# Side-chain swaps in an antibody Fv directed at CD59

The UPAR/Ly6 domain of CD59 glycoprotein from Pongo abelii poses a problem of mixed chemistry. On this small, disulfide-rich fold, charged side chains lie among hydrophobic ones, so a binder must cover nonpolar surface while compensating the polar groups it takes out of water.

Target sequence: LQCYSCPNPTADCKTAVNCSSGFDACLITKAGLRVYNQCWKFEHCTFNEVTTRLKESELTYHCCKKDLCNINEQLENGGTSLS

Starting Fv: VH: QVQLVQSGAEVKKPGASVKVSCKASGYTSTQHYMHWVRQAPGQGLEWMGRILIIGGIAKYAPRLQDRVTMTRDTSTSTVYMELSSLRSEDTAVYYCARGRNFLDEFAYWGQGTTVTVSS VL: DVVMTQSPLSLPVTLGQPASISCKSSQSADDSDERFTINWFQQRPGQSPRRLIYEITKRSSGVPDRFSGSGSGTDFTLKISRVEAEDVGVYYCMQESDTTLTFGQGTRLEIK

Predicted structure:
Amino acid sequence: LQCYSCPNPTADCKTAVNCSSGFDACLITKAGLRVYNQCWKFEHCTFNEVTTRLKESELTYHCCKKDLCNINEQLENGGTSLS
Amino acid sequence: QVQLVQSGAEVKKPGASVKVSCKASGYTSTQHYMHWVRQAPGQGLEWMGRILIIGGIAKYAPRLQDRVTMTRDTSTSTVYMELSSLRSEDTAVYYCARGRNFLDEFAYWGQGTTVTVSS
Amino acid sequence: DVVMTQSPLSLPVTLGQPASISCKSSQSADDSDERFTINWFQQRPGQSPRRLIYEITKRSSGVPDRFSGSGSGTDFTLKISRVEAEDVGVYYCMQESDTTLTFGQGTRLEIK
């Protein structure tokens, strides 16, 4: 699985990586103006787990399972249209 | 398509409180903010604050933080804004606004609620 | 704490001509301990506001490409390359930080 992954939060992460074994999801998180992009475990796609691991108290997040899917436009759709 | 429907117009006396509701319909996620923005007659926009639905975490404009409270009820997809100790300068149209995604935090707007504070 | 000052406050424009609206921040994004970005909103007569630009330069979905944003430091600009009749309304800049959002006082665009 390939994900966007940047070591520091940035509004425009374009660095792609191959995720290590055990990561089955991509994560994108927005906390204020900080945007995190990383490989993730889908079983940890919960508000409590993301806030705890990123040390952010207020955020929105999205997990997805396709290569390079963790982009800024997927908050509500998860890669699928609602209309 | 998300629609935001706000509660009806209110007339209040100085010193009272008002609680405006904003109900979302359509596909709704808790992974978003609800913003509140007001506009006094003939004047510009003023951001009042926001609430993150999933956590119930609110932040308020510093000028209003002593008088404003935002809450949500996820079972009814409704957000509330309560403004206390009303003054004549609080006469305004109050809007709720919600995002579609990370990039578009103001995609959906309620119809506005007119609050009139008069003695 | 941040004050956003728009100029001009009233902008009469001839149809088909360009328009430019300035927004000045009381604090520099480069010199502040708190980072921020700039959004631009349009409010047509009798309507709710609509966001045109976010992150200084990025157009929101469905916004025509005749709208563009630019700027850095304390000085930010919204440009309309060719004004159309539907562009009549009030335009607001908005500073966005991690903690607060602050609107400018607005610029009324009118067709002369």

All structures and binding effects below were computed rather than measured, and remain predictions however plausible. Numbering is sequential along each chain. Binder residues are labelled heavy or light, and unlabelled residues belong to CD59. Each step was made on the baseline, the best design up to that point.

## 1. Heavy G55A/F102I

Adding heavy G55A/F102I was predicted to tighten binding, and the variant became the baseline. In CDR-H2, the new methyl group rested on the target's helical Phe47, which glycine had only grazed. In CDR-H3, isoleucine kept the ring's contacts with Ile28, Lys30 and Tyr61 but gave up Thr29, Thr60, Leu75 and a backbone hydrogen bond to Lys30. Light Glu96 gained a salt bridge to Lys30. A better fit may have outweighed the lost contacts, although neither swap was isolated here.

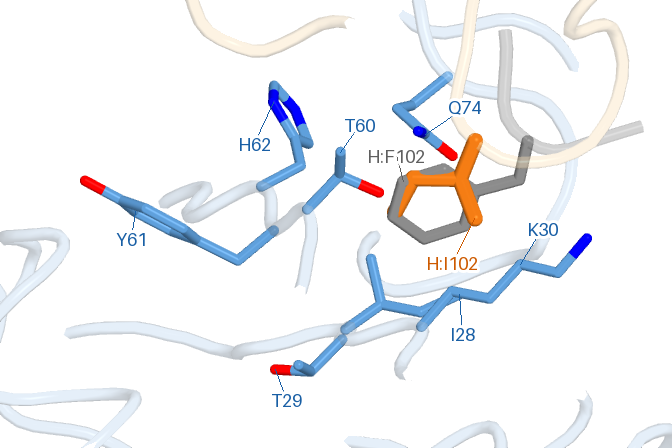
Heavy F102I, with the old side chain in gray, the new one in orange, and target residues including Ile28, Lys30 and Tyr61 in blue. In every panel, a dashed line is a polar contact in that particular model; the text counts only contacts that most of the models share.

## 2. Heavy I54V/N101L

For heavy I54V/N101L, the prediction was little change in binding, and the baseline stood. The shorter valine still lay against Phe47, while leucine in CDR-H3 reached Leu75 and Gly79, where asparagine had only brushed Gln74. The pose shifted, breaking the hydrogen bonds from heavy Gln31 to Tyr61 and from heavy Tyr33 to Glu58. Nonpolar gains and polar losses may have cancelled.

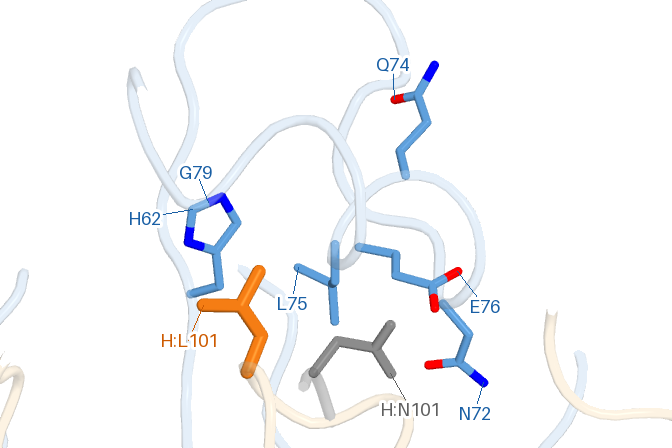
Heavy N101L with target Gln74, Leu75 and Gly79.

## 3. Heavy I57R/I102W/E105Y

Next to the baseline, heavy I57R/I102W/E105Y was modelled to bind worse, and it was dropped. Arginine added a hydrogen bond to Ser57 and a salt bridge to Glu58, but heavy Arg50 lost its own bridge to Glu58 in the shifted pose. Tryptophan traded Ile28 and Tyr61 for Asn72 and Leu75, and tyrosine could not replace glutamate's charge pairing with Lys30. Any of the three swaps could have contributed.

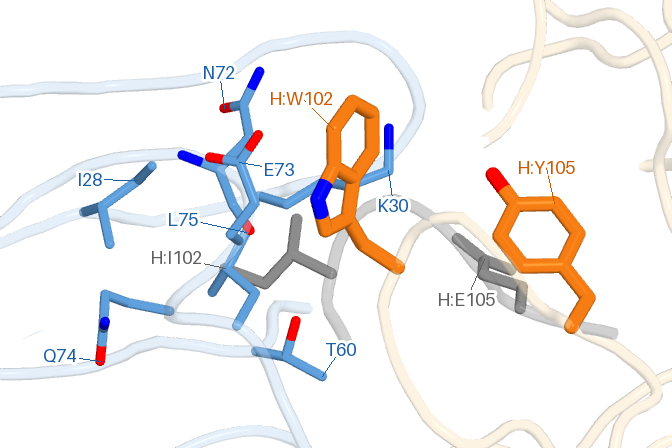
Heavy I102W/E105Y with target Ile28, Lys30, Asn72 and Leu75.

## 4. Heavy Y33K

With heavy Y33K made, binding was expected to be comparable, and the swap was not kept. Lysine in CDR-H1 retained contact with Thr60 but lost tyrosine's hydrogen bond and packing with Glu58, forming no salt bridge in return. The Fv moved off part of Phe47 and gained contacts with Gly78 and Leu82, which perhaps compensated.

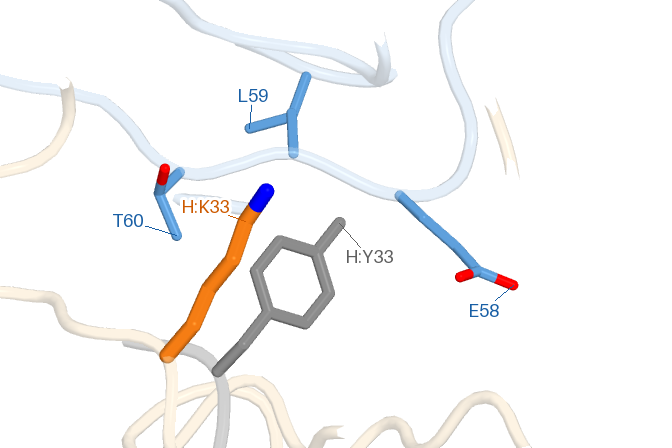
Heavy Y33K with target Glu58, Leu59 and Thr60.

## 5. Heavy L52I

Introducing heavy L52I was predicted to make binding far weaker, so leucine stayed. This CDR-H2 residue had rested against Phe47 and Glu58, whereas the variant could not be placed reliably on the target. Moving the branch point next to the backbone may have spoiled a close fit, despite the unchanged size.

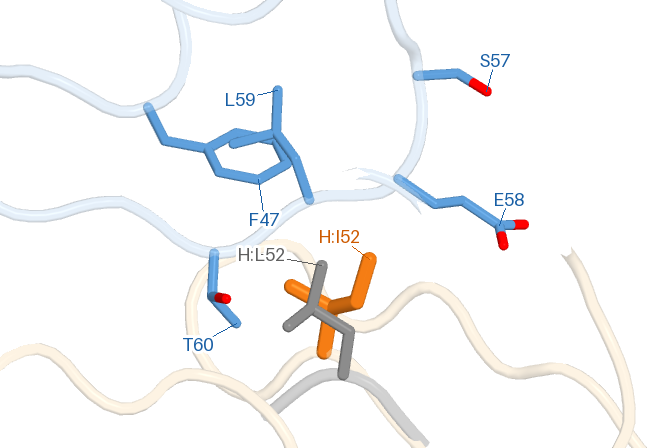
Heavy L52I with target Phe47, Glu58 and Leu59.

## 6. Light D98W

The computed call on light D98W was sharply reduced binding, and it was discarded. Aspartate in CDR-L3 had touched Gly32, hydrogen-bonded to the Leu33 backbone and paired with Arg34. No dependable pose emerged with tryptophan. A bulky, neutral ring presumably could neither fit this spot nor satisfy its polar groups.

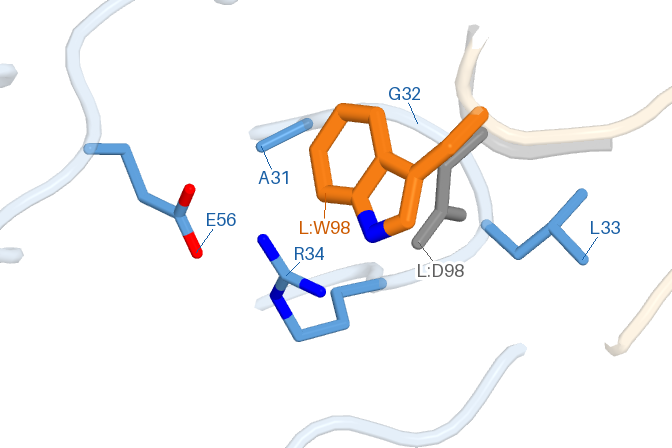
Light D98W with target Gly32, Leu33 and Arg34.

## 7. Heavy S29Y/Q31N/Y33T

Relative to the baseline, heavy S29Y/Q31N/Y33T was predicted to bind far worse and was set aside. In CDR-H1, serine had lacked a steady partner, glutamine had bonded to the Tyr61 backbone, and tyrosine had engaged Glu58 and Thr60. The variant's placement was too uncertain to read contacts from, and this step alone could not apportion the loss.

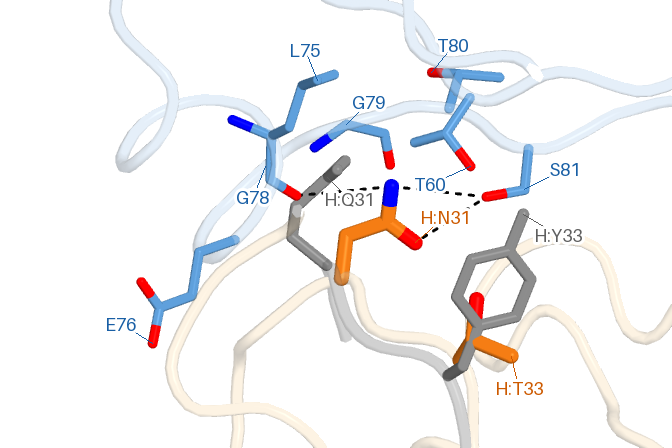
Heavy Q31N/Y33T with target Thr60, Leu75 and Gly78, the old binder laid onto the new pose.

## 8. Heavy A55G/I102F/L103F

With heavy A55G/I102F/L103F in place, binding was expected to be poorer, and the baseline was retained. Glycine largely let go of Phe47. Heavy Phe102 picked up Thr60, His62 and Gln74 but left Ile28, while heavy Phe103 spread beyond leucine's contact with Asn72 onto Ile28, Lys30, Val35 and Gln74. Two of these swaps undid step 1, and the bridge from light Glu96 to Lys30 disappeared again. Broader aromatic contact apparently did not make up the difference.

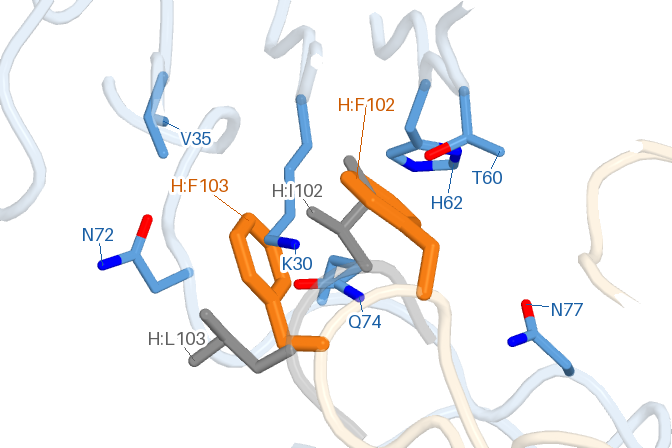
Heavy I102F/L103F with target Lys30, Val35, Thr60 and Asn72.

## 9. Heavy Q31N

Adding heavy Q31N was predicted to strengthen binding, and it entered the baseline. Asparagine preserved glutamine's packing on Tyr61 and the hydrogen bond to its backbone, and also met Thr60. Being one methylene shorter, it may have held the same strand at a smaller cost in flexibility. This made it an unlikely sole cause of the loss in step 7.

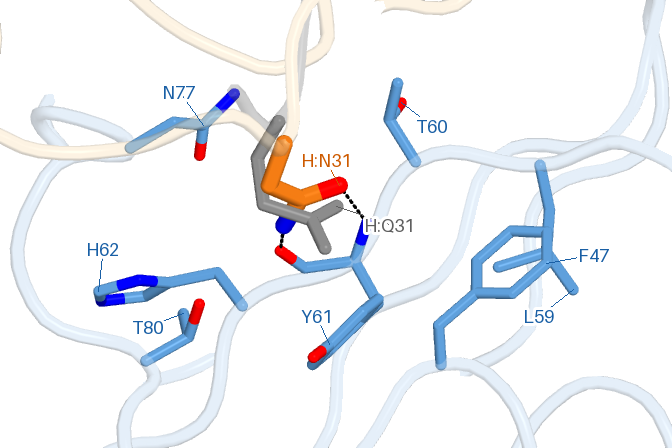
Heavy Q31N with target Thr60, Tyr61 and His62.

## 10. Heavy S29Y

For heavy S29Y, the prediction was greatly reduced binding, so serine remained. In the current baseline it lay against Gly78. Tyrosine kept that contact, bonded to the Gly78 backbone and reached Gly79, while heavy Ile102 exchanged Tyr61 for Thr29 and Gln74. These contacts did not explain so large a loss, but the result suggested that this swap had contributed in step 7.

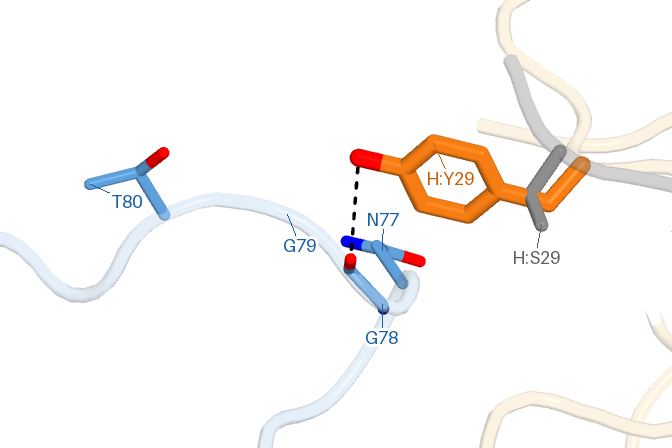
Heavy S29Y with target Asn77, Gly78 and Gly79.

## 11. Heavy H32L/Y33T/I54E

Compared with the baseline, heavy H32L/Y33T/I54E was modelled to bind slightly better, and all three swaps were carried forward. Leucine, like histidine, only skimmed Thr60, and threonine surrendered tyrosine's hold on Glu58. Glutamate left isoleucine's partner Phe47 to pack against and hydrogen-bond with Tyr61. As the pose shifted, heavy Ile57 took over from heavy Leu52 on Phe47, and heavy Leu103 reached Ile28. The small gain may have reflected this combined rearrangement.

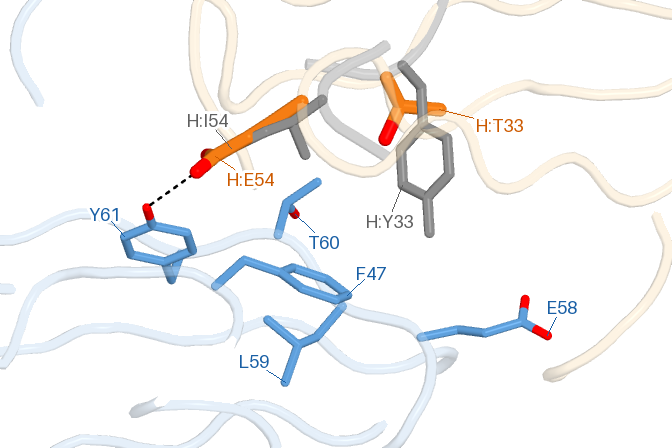
Heavy Y33T/I54E with target Phe47, Glu58, Thr60 and Tyr61.

## 12. Heavy L103W / light S97W

Introducing heavy L103W / light S97W was predicted to weaken binding greatly, and neither was kept. Leucine had nestled among Ile28, Lys30, Val35, Asn72 and Leu75. Its replacement lost Lys30 and Leu75 and reached Ala11 and Ile71, in a shifted pose that parted heavy Lys59 from Glu58. Light Trp97 found no steady partner, where serine had brushed Leu33. Crowding at heavy position 103 was a plausible cause, but was not isolated.

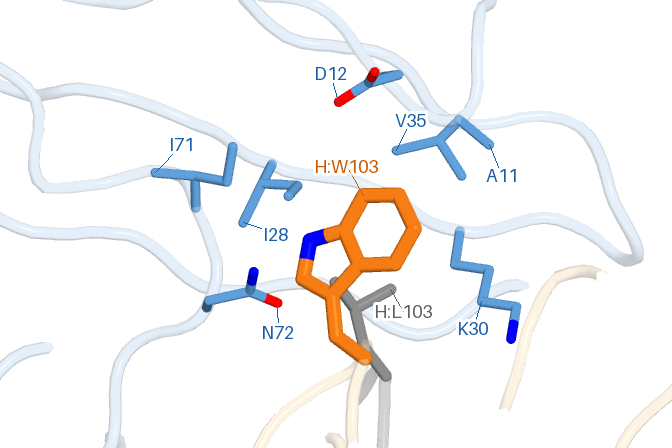
Heavy L103W with target Ala11, Ile28, Val35, Ile71 and Asn72.

## 13. Light F36Y

The computed call on light F36Y was essentially unaltered binding, leaving the baseline as it was. Either ring in CDR-L1 made only glancing contact with Leu33, so the added hydroxyl probably had little to act on. New contacts from CDR-H1 to Asn77 and Gly78 brought no evident benefit.

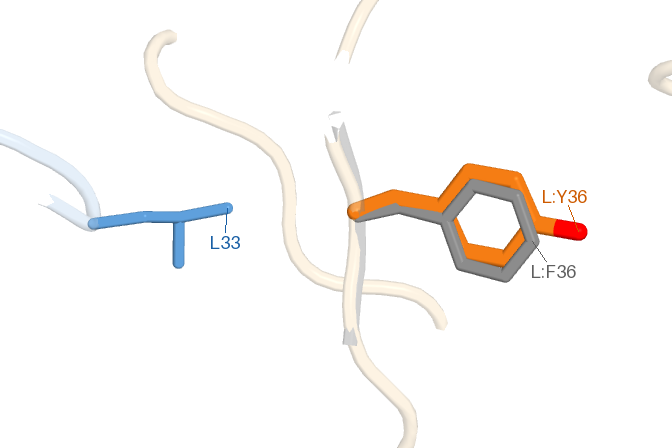
Light F36Y with target Leu33.

## 14. Light E96I

Next to the baseline, light E96I was predicted to bind about equally well, and glutamate was retained. Isoleucine gave up the salt bridge to Lys30 and most of the contact with Leu33. That bridge thus seemed dispensable, perhaps because heavy Glu105 also paired with the same lysine.

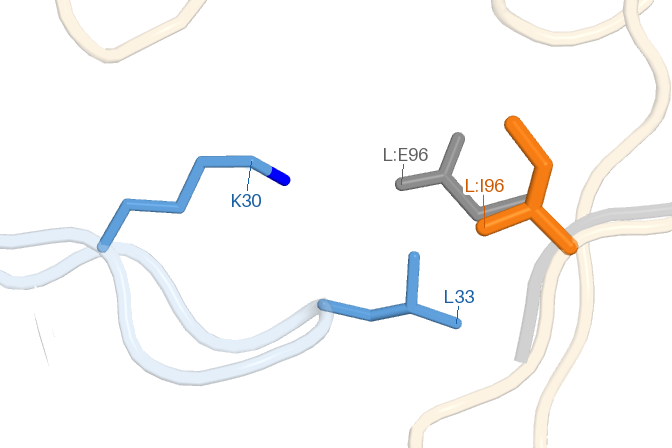
Light E96I with target Lys30 and Leu33.

## 15. Heavy E105K

With heavy E105K made, binding was expected to be far poorer, and the swap was rejected. The CDR-H3 glutamate had formed a salt bridge with Lys30, and the variant yielded no trustworthy pose. Reversing the charge probably turned attraction into repulsion, a harsher change than the simple removal of a charge in step 14.

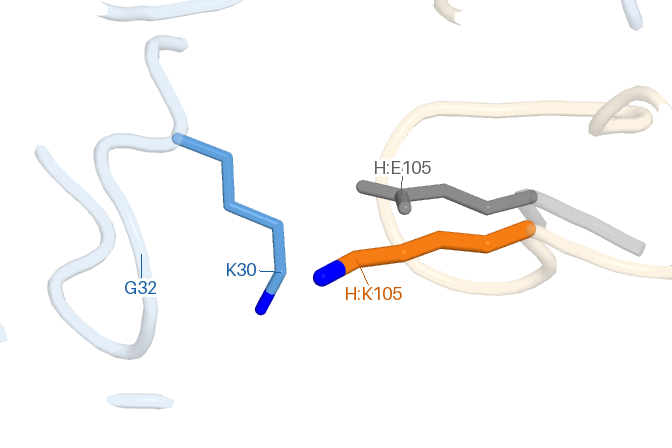
Heavy E105K with target Lys30 and Gly32.

## 16. Heavy N31Q/T33Y/L103F

Adding heavy N31Q/T33Y/L103F was predicted to make little difference to binding, and the baseline held. Glutamine lay on Tyr61 but hydrogen-bonded to Ser81 instead of the Tyr61 backbone. Tyrosine recovered Glu58 and Thr60, and phenylalanine touched the same residues as leucine, including Ile28 and Val35. Each swap may have been tolerated, or opposing effects may have balanced.

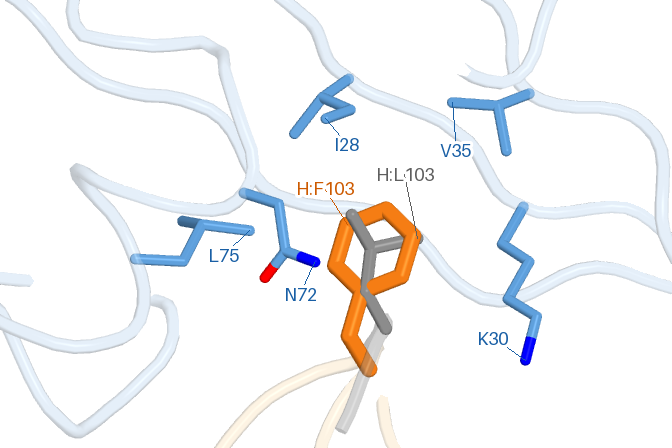
Heavy L103F with target Ile28, Lys30, Val35, Asn72 and Leu75.

## 17. Light S32P/S60D

For light S32P/S60D, the prediction was no appreciable effect on binding, and the pair was not adopted. Neither position, in CDR-L1 and CDR-L2 respectively, touched CD59 consistently before or after. A stiffer backbone and an extra charge were presumably tolerated because they lay outside the interface.

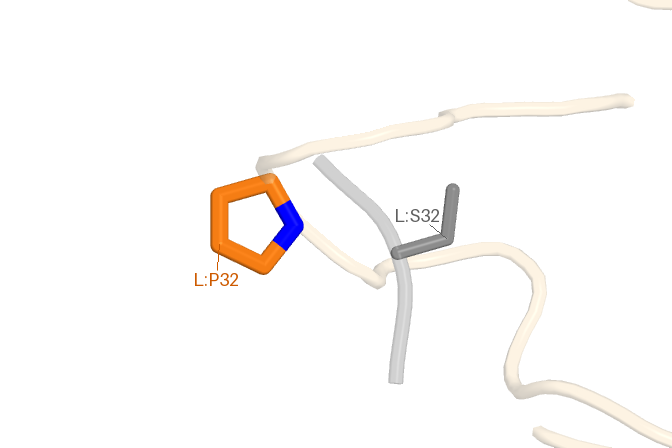
Light S32P, with the old binder laid onto the new pose and no target residue near enough to draw.

## 18. Heavy I102F

Against the baseline, heavy I102F was modelled to bind worse, so isoleucine stayed. Phenylalanine kept Ile28, Thr29, Thr60 and Tyr61, added Lys30 and Leu75, and made backbone hydrogen bonds to Lys30 and Asn72. However, the pose shifted, heavy Leu103 lost Ile28 and Lys30, and heavy Glu54 lost its hydrogen bond to Tyr61. The ring seemed to gain contacts at the expense of other binder residues, which supported a role for isoleucine in step 1.

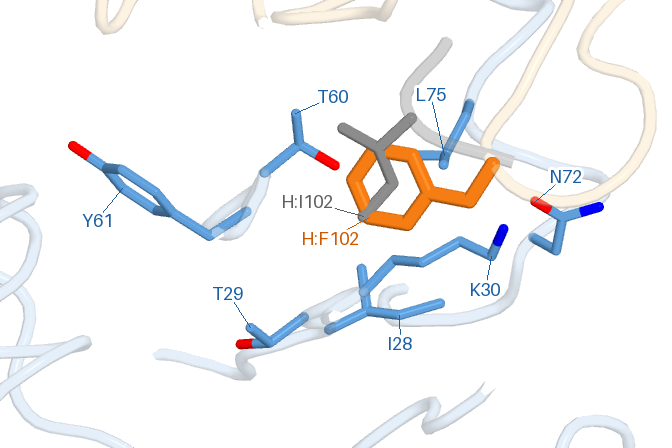
Heavy I102F with target Ile28, Lys30, Tyr61 and Leu75.

## The resulting design

The best design was the baseline set in step 11, predicted to bind far better than the start, with a moderately confident interface. It carried heavy Q31N/H32L/Y33T/I54E/G55A/F102I and an unchanged light chain.

Final Fv: VH: QVQLVQSGAEVKKPGASVKVSCKASGYTSTNLTMHWVRQAPGQGLEWMGRILIEAGIAKYAPRLQDRVTMTRDTSTSTVYMELSSLRSEDTAVYYCARGRNILDEFAYWGQGTTVTVSS VL: DVVMTQSPLSLPVTLGQPASISCKSSQSADDSDERFTINWFQQRPGQSPRRLIYEITKRSSGVPDRFSGSGSGTDFTLKISRVEAEDVGVYYCMQESDTTLTFGQGTRLEIK

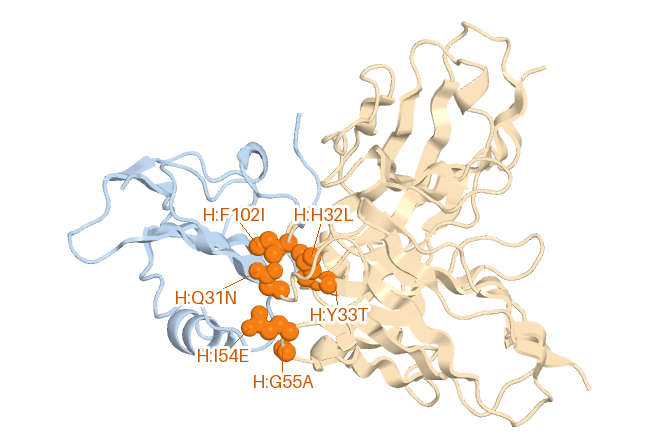
The whole final complex, with CD59 in pale blue, the Fv in pale orange and side chains that differ from the start as orange spheres.

## What CD59 asked of a binder

The predictions favored medium-sized aliphatic residues in CDR-H3, with heavy Ile102 against Ile28, Thr29, Thr60 and Tyr61, and heavy Leu103 against Ile28, Val35 and Leu75. Every swap to an aromatic at heavy 102 came with weaker predicted binding. At heavy 103, tested only in combinations, phenylalanine appeared tolerable in one setting and tryptophan looked risky.

Around Phe47 and Tyr61, they favored leucine over its isomer at heavy 52 and a short amide at heavy 31 to bond with the target's backbone. Heavy Ala55 on Phe47 and heavy Glu54 on Tyr61 belonged to improved designs, though neither was tested alone.

The favored designs also matched the target's charges, with heavy Glu105 facing Lys30, light Asp98 facing Arg34, and heavy Arg50 and heavy Lys59 facing Glu58. The last two binder positions were never varied, while light Glu96 and heavy position 33 accepted substitution.

The clearest changes to avoid were a positive charge at heavy 105, isoleucine at heavy 52, and large aromatics at light 98 or heavy 29. Overall, the predictions favored matching shape and charge over simply adding contacts.